Researcher: The target is the receptor polysaccharide phosphotransferase WefF from Lactococcus, possibly just one domain.

Target sequence: MDKIDIVVSWLDDSDPEWKHEFNKYKGITNVEINNDSANNEARFRDYNTFKYWFRAIEKNAPWVNKIFLVTWGHYPEWLNLENPKLVLVKHSDFIPKEYLPTFSSSTIALNLHRIVGLSETFVYFNDDMFLLNLTEPTDFFKGGVPCDMLTLIPAQSYEEFNHFAINNMQLIHKEFSKKDILKRNLRKMINLKTSIPYLGTTLLQLPYPNISDILHFHLSTPLNISTYELLWEKHFSQFDKACRSRFRDVRDVTDWYIRMYSLCSGNFVPKNMHKFGRIINIKNAHGNFEKILDSKLKEVCLNDSVDMEETEFTETMKQMQQAFELKFPKKSTFEIEEGF

Starting minibinder: MAELIKALQKVAQEYIDSEAEDKTELTNQLLDILLKMEKVVAKWKKENLGDEDRRDGLEIEKEETTIVYEQAKELGVGSPKTIKEMKELIDSI

Computed backbone of the complex, before any changes:
């Protein structure tokens, strides 16, 4: 069985050195930070739940080889630096210096293949993506091929973030026609492993001449180093341009393109993502975190909301921490033990 | 359910291969097969799940069928019979 690593990104937005660089470059680039922008403050906010991410991984993915924790150069005070599965990675360790400093998660995620020692097969997590129940390696890879689900959806246009779907889809259409994608993937898209609504959504896109968008589940993503290498060779100009943006720019392609390419090229094994995991908006989850975490699903993304006031945020953070403590009460080996 | 999946694959393949400008009949066949699949799943849940799980499971099928029904209406696709039967399935849950 091939090794499978995990990569997880984490940011401490209270780090004064980071905050200084953030504000410096925000002023230089005149980037707008508001509720509707791709750089809104909710994308940087911390709910202080990251220790439960490690508890979840240890309990629910014990088969993982190494965990690469990718940060600015900081780490939580509670983190056990001596854990043999843990590899600390700074942005400067793998991201080319011409792209640094970066405040774009796309730049970080587009360079993951440059991490020294990372296995060919790895699963990429954001720190808001929690494993709720025991997983198997075959939930993520079969024969080194990502397990995923190709679902066609209509394009959305209600916020600046929606620009990235269009940019990524333009890159896909340079490589594949809609007919090529459908002929290649028909049996992988229509099978017993796909939920009916995802089939319906896909079928309703068939009359259009091009693919508008591909569903992204906002869950951990199984990826291949070799796919990164291929796509950097094919699209160096677009990737280089995106990585030079200190903050997300609506003209940029993103790391989601890499998953989209794997799907469109047929380099995936069908998996019912609807039965595997769900994204849940934190504001909509208020008062229900215990029920959400006591789910039969294997993964949940607890997505932040920009319209949450500071008092509501503090209350929500406490509810989340209480629910996570109930679900995962036992400290992981990634947490230091006081007095030892 | 395996037979419905094979039928759906066959009609979808015909849709992809066809050079016809008007694929209304193929679209109607796709939606009709999808409706039959929803009926099979809803029936299985009604007959095989305990009370609480049955209620939750049927609500999922109602939501899923409603999504397809509303999209089909918005796009103006699906035969009148299929659209009517989708509504009937939604209302029966």
């Amino acid at each position: 069985m091939d090794k499978i690593d995990i990569v997880v990104s984490w940011l401490d937005d209270s780090d004064p050195e980071w905050k200084h660089e953030f504000n410096k470059y925000k002023g230089i680039t005149n980037v707008e930070i508001n509720n509707d922008s791709a750089n809104n403050e909710a994308r940087f906010r911390d709910y202080n739940t990251f220790k439960y991410w490690f508890r979840a991984i240890e309990k629910n993915a014990p088969w993982v080889n190494k965990i690469f924790l990718v940060t600015w150069g900081h780490y939580p005070e509670w983190l056990n630096l001596e854990n043999p599965k843990l590899v600390l990675v700074k942005h400067s360790d793998f991201i080319p210096k011409e792209y640094l400093p970066t405040f774009s998660s796309s730049t970080i995620a587009l360079n993951l293949h440059r991490i020294v020692g990372l296995s060919e097969t790895f699963v990429y997590f954001n720190d808001d993506m929690f494993l709720l129940n025991l997983t198997e390696p075959t939930d993520f890879f079969k024969g080194g091929v990502p397990c995923d689900m190709l679902t066609l959806i209509p394009a959305q246009s209600y916020e600046e973030f929606n620009h990235f779907a269009i940019n990524n889809m333009q890159l896909i259409h340079k490589e594949f026609s809609k007919k090529d994608i459908l002929k290649r993937n028909l049996r992988k898209m229509i099978n017993l492993k796909t939920s009916i609504p995802y089939l319906g959504t896909t079928l309703l896109q068939l009359p259009y001449p091009n693919i508008s968008d591909i569903l992204h589940f906002h869950l951990s993503t199984p990826l291949n180093i070799s796919t990164y290498e291929l796509l950097w060779e094919k699209h160096f100009s677009q990737f280089d341009k995106a990585c030079r943006s200190r903050f997300r720019d609506v003209r940029d392609v993103t790391d989601w393109y890499i998953r989209m390419y794997s799907l469109c090229s047929g380099n995936f094994v069908p998996k019912n993502m609807h039965k595997f995991g769900r994204i849940i908006n934190i504001k909509n989850a208020h008062g229900n975190f215990e029920k959400i975490l006591d789910s039969k699903l294997k993964e949940v993304c607890l997505n932040d909301s920009v319209d949450m006031e500071e008092t509501e945020f503090t209350e929500t953070m406490k509810q989340m921490q209480q629910a996570f403590e109930l679900k995962f009460p036992k400290k992981s080996t990634f947490e230091i033990e006081e007095g030892f | 359910m395996a037979e419905l999946i094979k039928a759906l694959q066959k009609v979808a393949q015909e849709y992809i291969d066809s050079e016809a400008e008007d694929k209304t009949e193929l679209t109607n066949q796709l939606l009709d097969i999808l409706l039959k699949m929803e009926k099979v799943v809803a029936k299985w849940k009604k007959e095989n799940l305990g009370d609480e799980d049955r209620r939750d499971g049927l609500e999922i099928e109602k939501e899923e069928t409603t999504i397809v029904y509303e999209q089909a209406k918005e796009l103006g696709v699906g035969s009148p019979k299929t659209i009517k039967e989708m509504k009937e399935l939604i209302d029966s849950i």

Modeller: All structures and effects here are computed, not measured, and come from rating predicted interfaces.

Researcher: In the binder, I16 rests on the target's L182, K183 and L186, and L34 on its G200. Does I16->V/L34->A improve binding?

Modeller: No, predicted binding is worse, and the variant cannot be placed reliably. Both side chains shrink, which may cost hydrophobic contact. The starting design remains the parent.

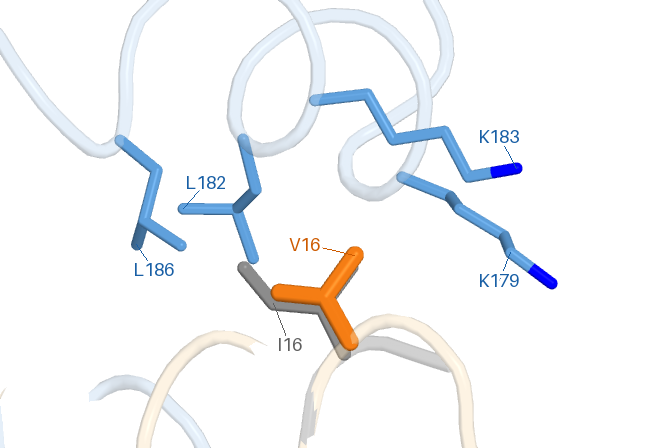
I16->V near target K179, L182, K183 and L186, with the old side chain gray, the new one orange and target residues blue. Each close-up shows one of several predicted models, with close polar atoms joined by dashes; some don't hold up in repeat predictions, and the text doesn't count them.

Researcher: T27 in helix 2 has no stable contact, and E64 in helix 3 meets target P197. Does T27->I/E64->Q leave binding unchanged?

Modeller: No, predicted binding rises, and both mutations carry forward. I27 reaches target P207, while Q64 stays on P197. Added nonpolar contact or the lost charge could explain it.

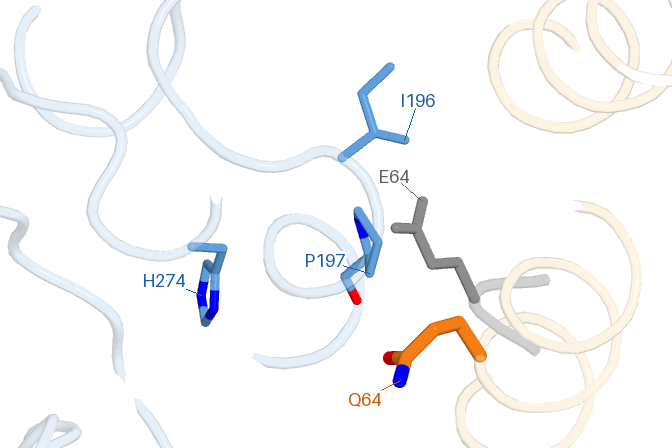
E64->Q near target I196, P197 and H274.

Researcher: I5 in helix 1 touches target N191 and L192, and Q71 in helix 3 touches target L204. Any benefit from I5->L/Q71->V?

Modeller: None, it's a large predicted liability. L5 adds target I190 and V71 retains L204, so the contacts don't explain the loss.

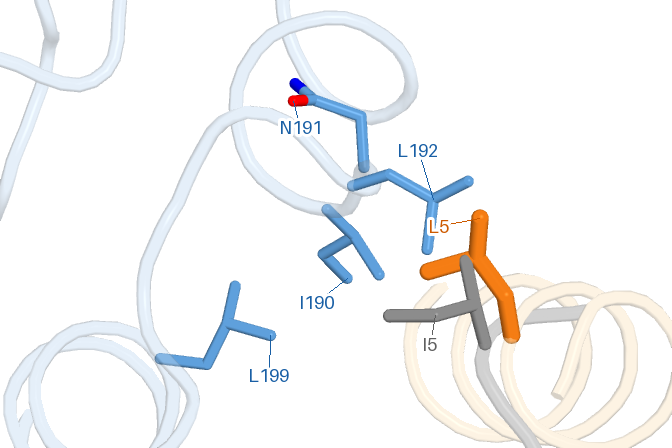
I5->L near target I190, N191, L192 and L199.

Researcher: With I5 restored, and V41 in helix 2 grazing target I196, would I5->M/V41->L bind better or worse than the parent?

Modeller: Better, as modelled, making it the new parent. M5 adds target I190, and L41 settles against I196. Longer nonpolar side chains may suit this greasy surface, though neither mutation is isolated.

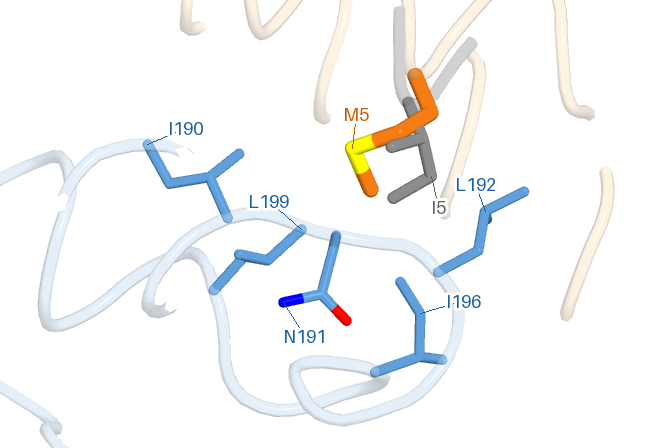
I5->M near target I190, N191, L192, I196 and L199.

Researcher: The terminal M1 touches target L192, and V68 in helix 3 covers target G200 and L204. Should I expect M1->V/V68->Y to change binding?

Modeller: Yes, the prediction is much worse. Both keep their partners, but the binder loses its Q9 contact with target R187 and its L41 contact with I196. Tyrosine's bulk may disturb the fit.

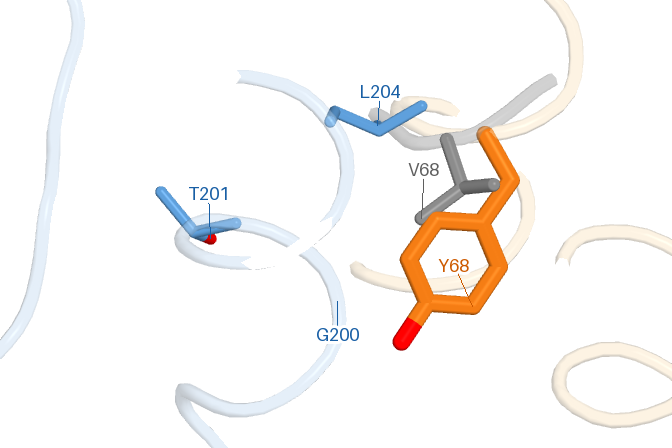
V68->Y near target G200, T201 and L204.

Researcher: In this parent, Q64 lies against target Y198, and V68 is back on G200 and L204. Is Q64->E/V68->I bad news?

Modeller: Yes, binding is predicted to weaken. E64 shifts to target P197, and I68 leaves its partners, merely brushing I196 and P197. Space may be tight at 68, or the restored charge unwelcome.

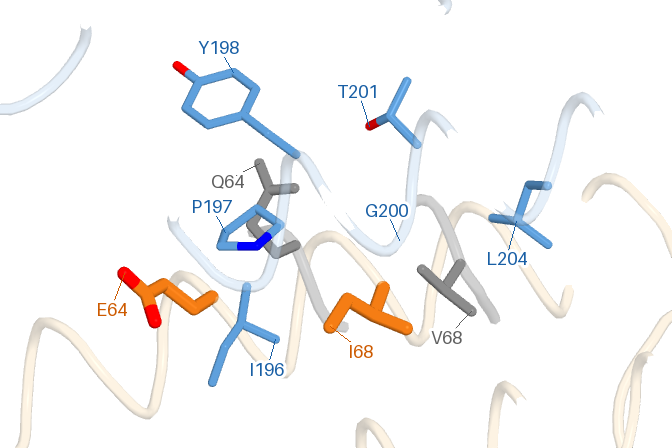
Q64->E/V68->I near target I196, P197, Y198, G200, T201 and L204.

Researcher: A2 skims target L192, while L34 spans target L199, G200 and L203. Does A2->L/L34->V strengthen binding?

Modeller: No, it's predicted to bind worse. L2 still only skims L192, and V34 keeps just G200, probably being too short to reach the leucines.

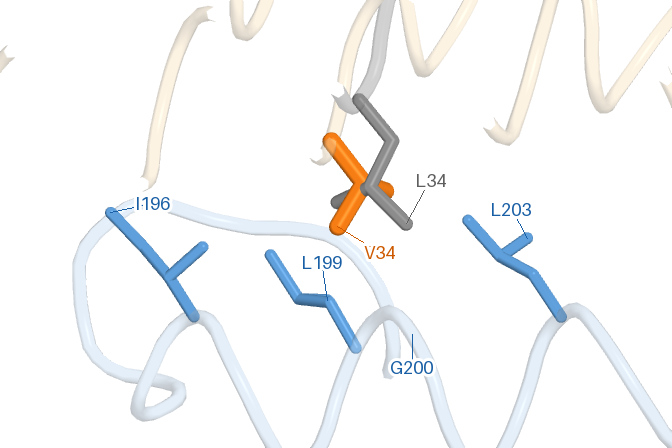
L34->V near target I196, L199, G200 and L203.

Researcher: In helix 3, I60 contacts target P197 and A72 grazes target L204. Does binding stay the same with I60->F/A72->N?

Modeller: No, predicted binding falls sharply. No dependable binding pose emerges, so crowding by the ring or helix destabilization by asparagine is only a guess.

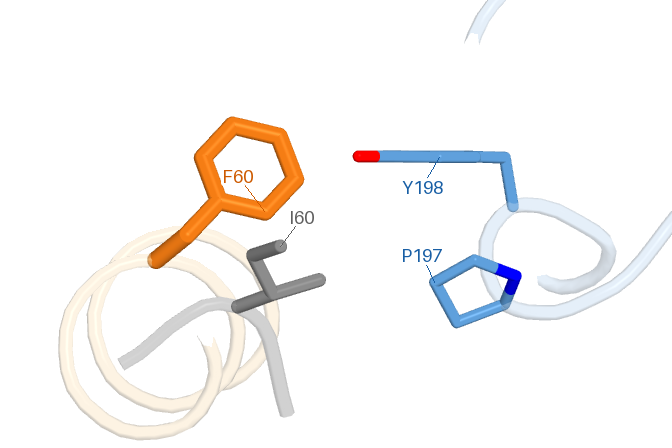
I60->F, laid onto the parent's pose, near target P197 and Y198.

Researcher: Y15 in helix 1 rests on target L206 and hydrogen-bonds to its backbone. L34 has the same partners as before. Any gain from Y15->F/L34->F?

Modeller: None, a loss is predicted. F15 still touches L206 but lacks the hydroxyl for that bond, and F34 loses target L199. Either could matter.

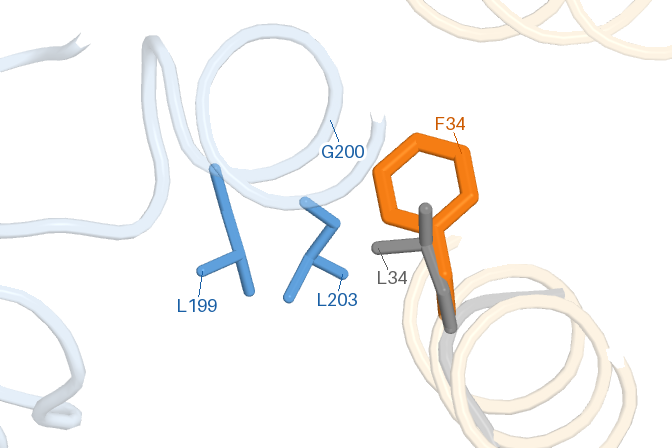
L34->F near target L199, G200 and L203.

Researcher: M5 covers target I190, N191 and L192, and Q71 touches target L204. How would M5->H/Q71->E compare with the parent?

Modeller: Far worse, by prediction. H5 loses I190, while E71 stays on L204. A polar ring and a charge may suit these nonpolar partners poorly. Both steps replacing Q71 fare very badly, but both also change position 5.

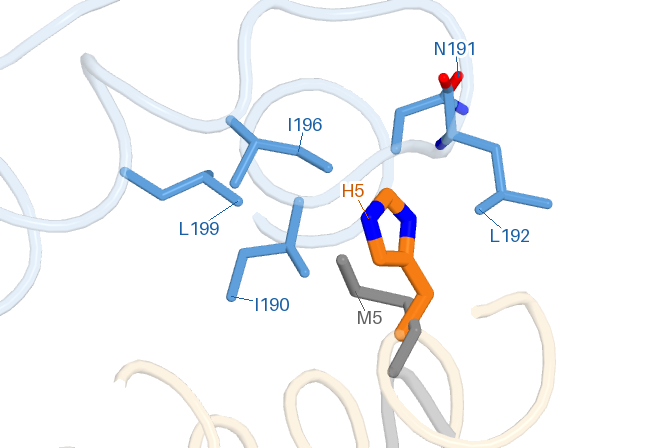
M5->H near target I190, N191, L192, I196 and L199.

Researcher: M1 touches target L192. Q9 in helix 1 contacts target R187 and hydrogen-bonds to the I190 backbone. Should M1->S/Q9->A leave binding intact?

Modeller: Expect a change for the worse. S1 makes no lasting contact, and A9 touches I190 without the hydrogen bond. Either loss is a plausible cause.

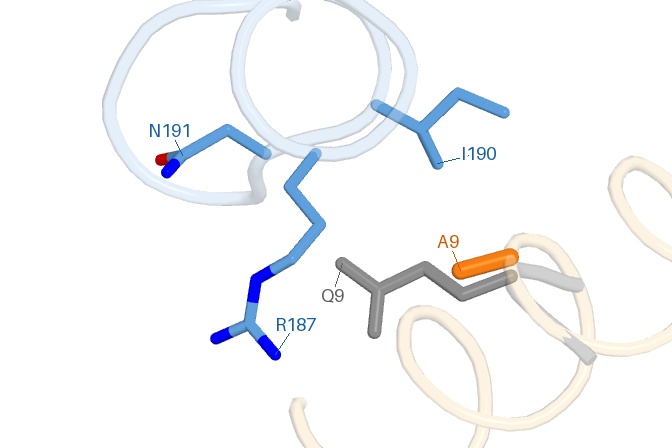
Q9->A near target R187, I190 and N191.

Researcher: D17 in helix 1 just brushes target K179 and K183, and M1 again sits on L192. Does M1->V/D17->Y hurt?

Modeller: Yes, modelled binding drops. V1 hardly reaches L192, and Y17 leans on K183 while the binder's I16 loses that contact. Removing an acid near lysines may cost attraction, though M1->V could also be responsible.

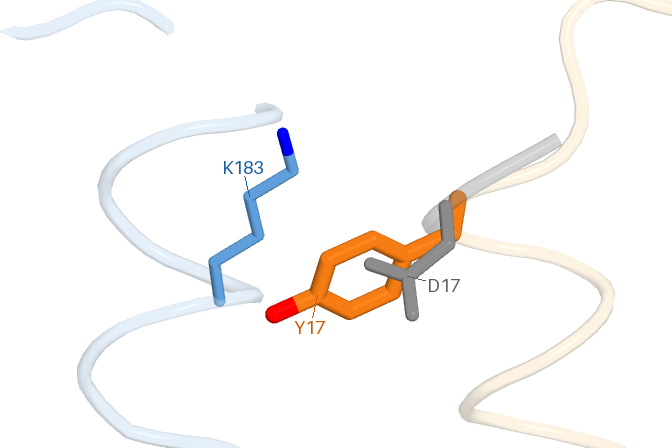
D17->Y near target K183.

Researcher: K45 in helix 2 has no consistent partner, and E61 in helix 3 grazes target P197. Does K45->Y/E61->L improve binding?

Modeller: Yes, predicted binding goes up, and this becomes the parent. L61 sits against P197, while Y45 only brushes target H274. Leucine plausibly suits the proline ring better than a charged group does.

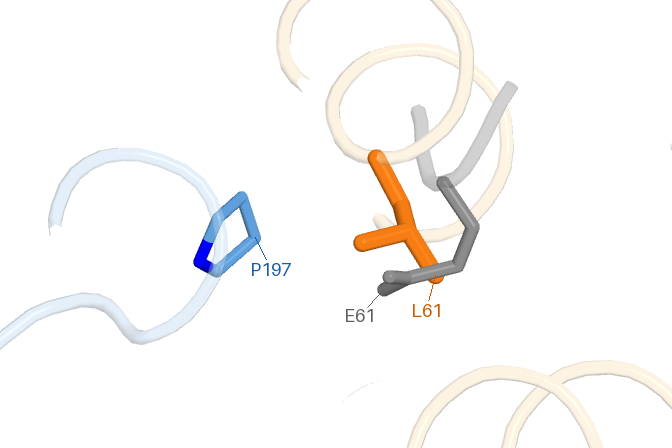
E61->L near target P197.

Researcher: I27 now lies on target L206 and P207, and Y45 brushes H274. Is binding unchanged by the reversion I27->T/Y45->K?

Modeller: No, predicted binding drops steeply. T27 only grazes P207, K45 finds no regular partner, and the salt bridge from binder D51 to target K296 disappears. At least one of I27 and Y45 appears to matter, so both stay.

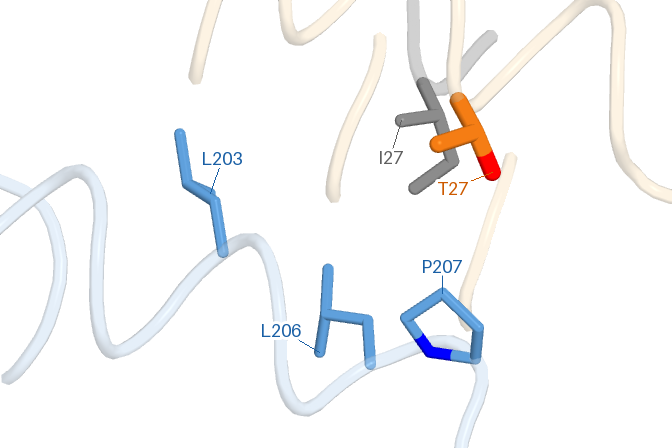
I27->T near target L203, L206 and P207.

Researcher: L8 in helix 1 contacts target I190 and L203, while G57 in helix 3 has no stable contact. Any benefit from L8->M/G57->D?

Modeller: Yes, a predicted benefit, and both are kept. M8 retains the same partners. D57 hydrogen-bonds to target H274 and forms a salt bridge with K275, which may outweigh the binder's R54 coming near that same positive charge.

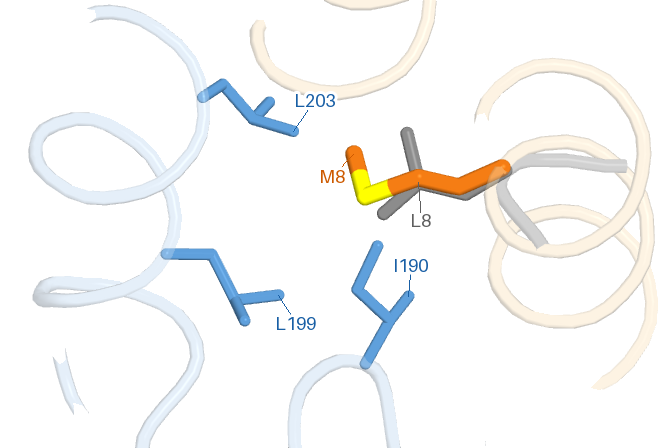
L8->M near target I190, L199 and L203.

Researcher: Which design is best overall?

Modeller: That last one. It carries I5->M/L8->M/T27->I/V41->L/K45->Y/G57->D/E61->L/E64->Q and is predicted to bind far better than the start, with a confidently modelled interface.

Final sequence: MAELMKAMQKVAQEYIDSEAEDKTELINQLLDILLKMEKVLAKWYKENLGDEDRRDDLEILKEQTTIVYEQAKELGVGSPKTIKEMKELIDSI

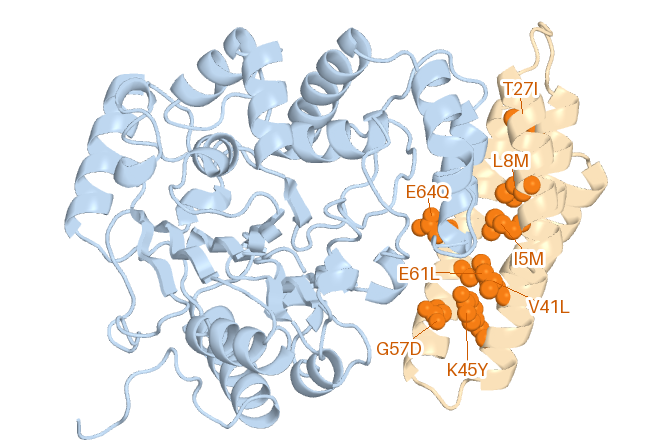
The final complex, with the target pale blue, the binder pale orange and side chains that differ from the start as orange spheres.

Researcher: What does this target want from a binder?

Modeller: The predictions favor broad nonpolar coverage, although paired mutations leave individual credit uncertain. Binder M5 and M8 cover the target's I190 region, I16 meets L182 and L186, and I27 meets L206 and P207. L41 and L61 cover target I196 and P197, while L34 and V68 flank G200.

Polar groups are favored where they have partners: binder Q9 and Y15 bond to the target's backbone, and the acids E19, D51, D56 and D57 pair with target K179, K296, R278 and K275, respectively.

The predictions argue for keeping M1, D17, Y45, Q64 and Q71, and against shrinking I16, replacing L34 with smaller or aromatic residues, enlarging I60 or V68, or putting a polar ring at position 5.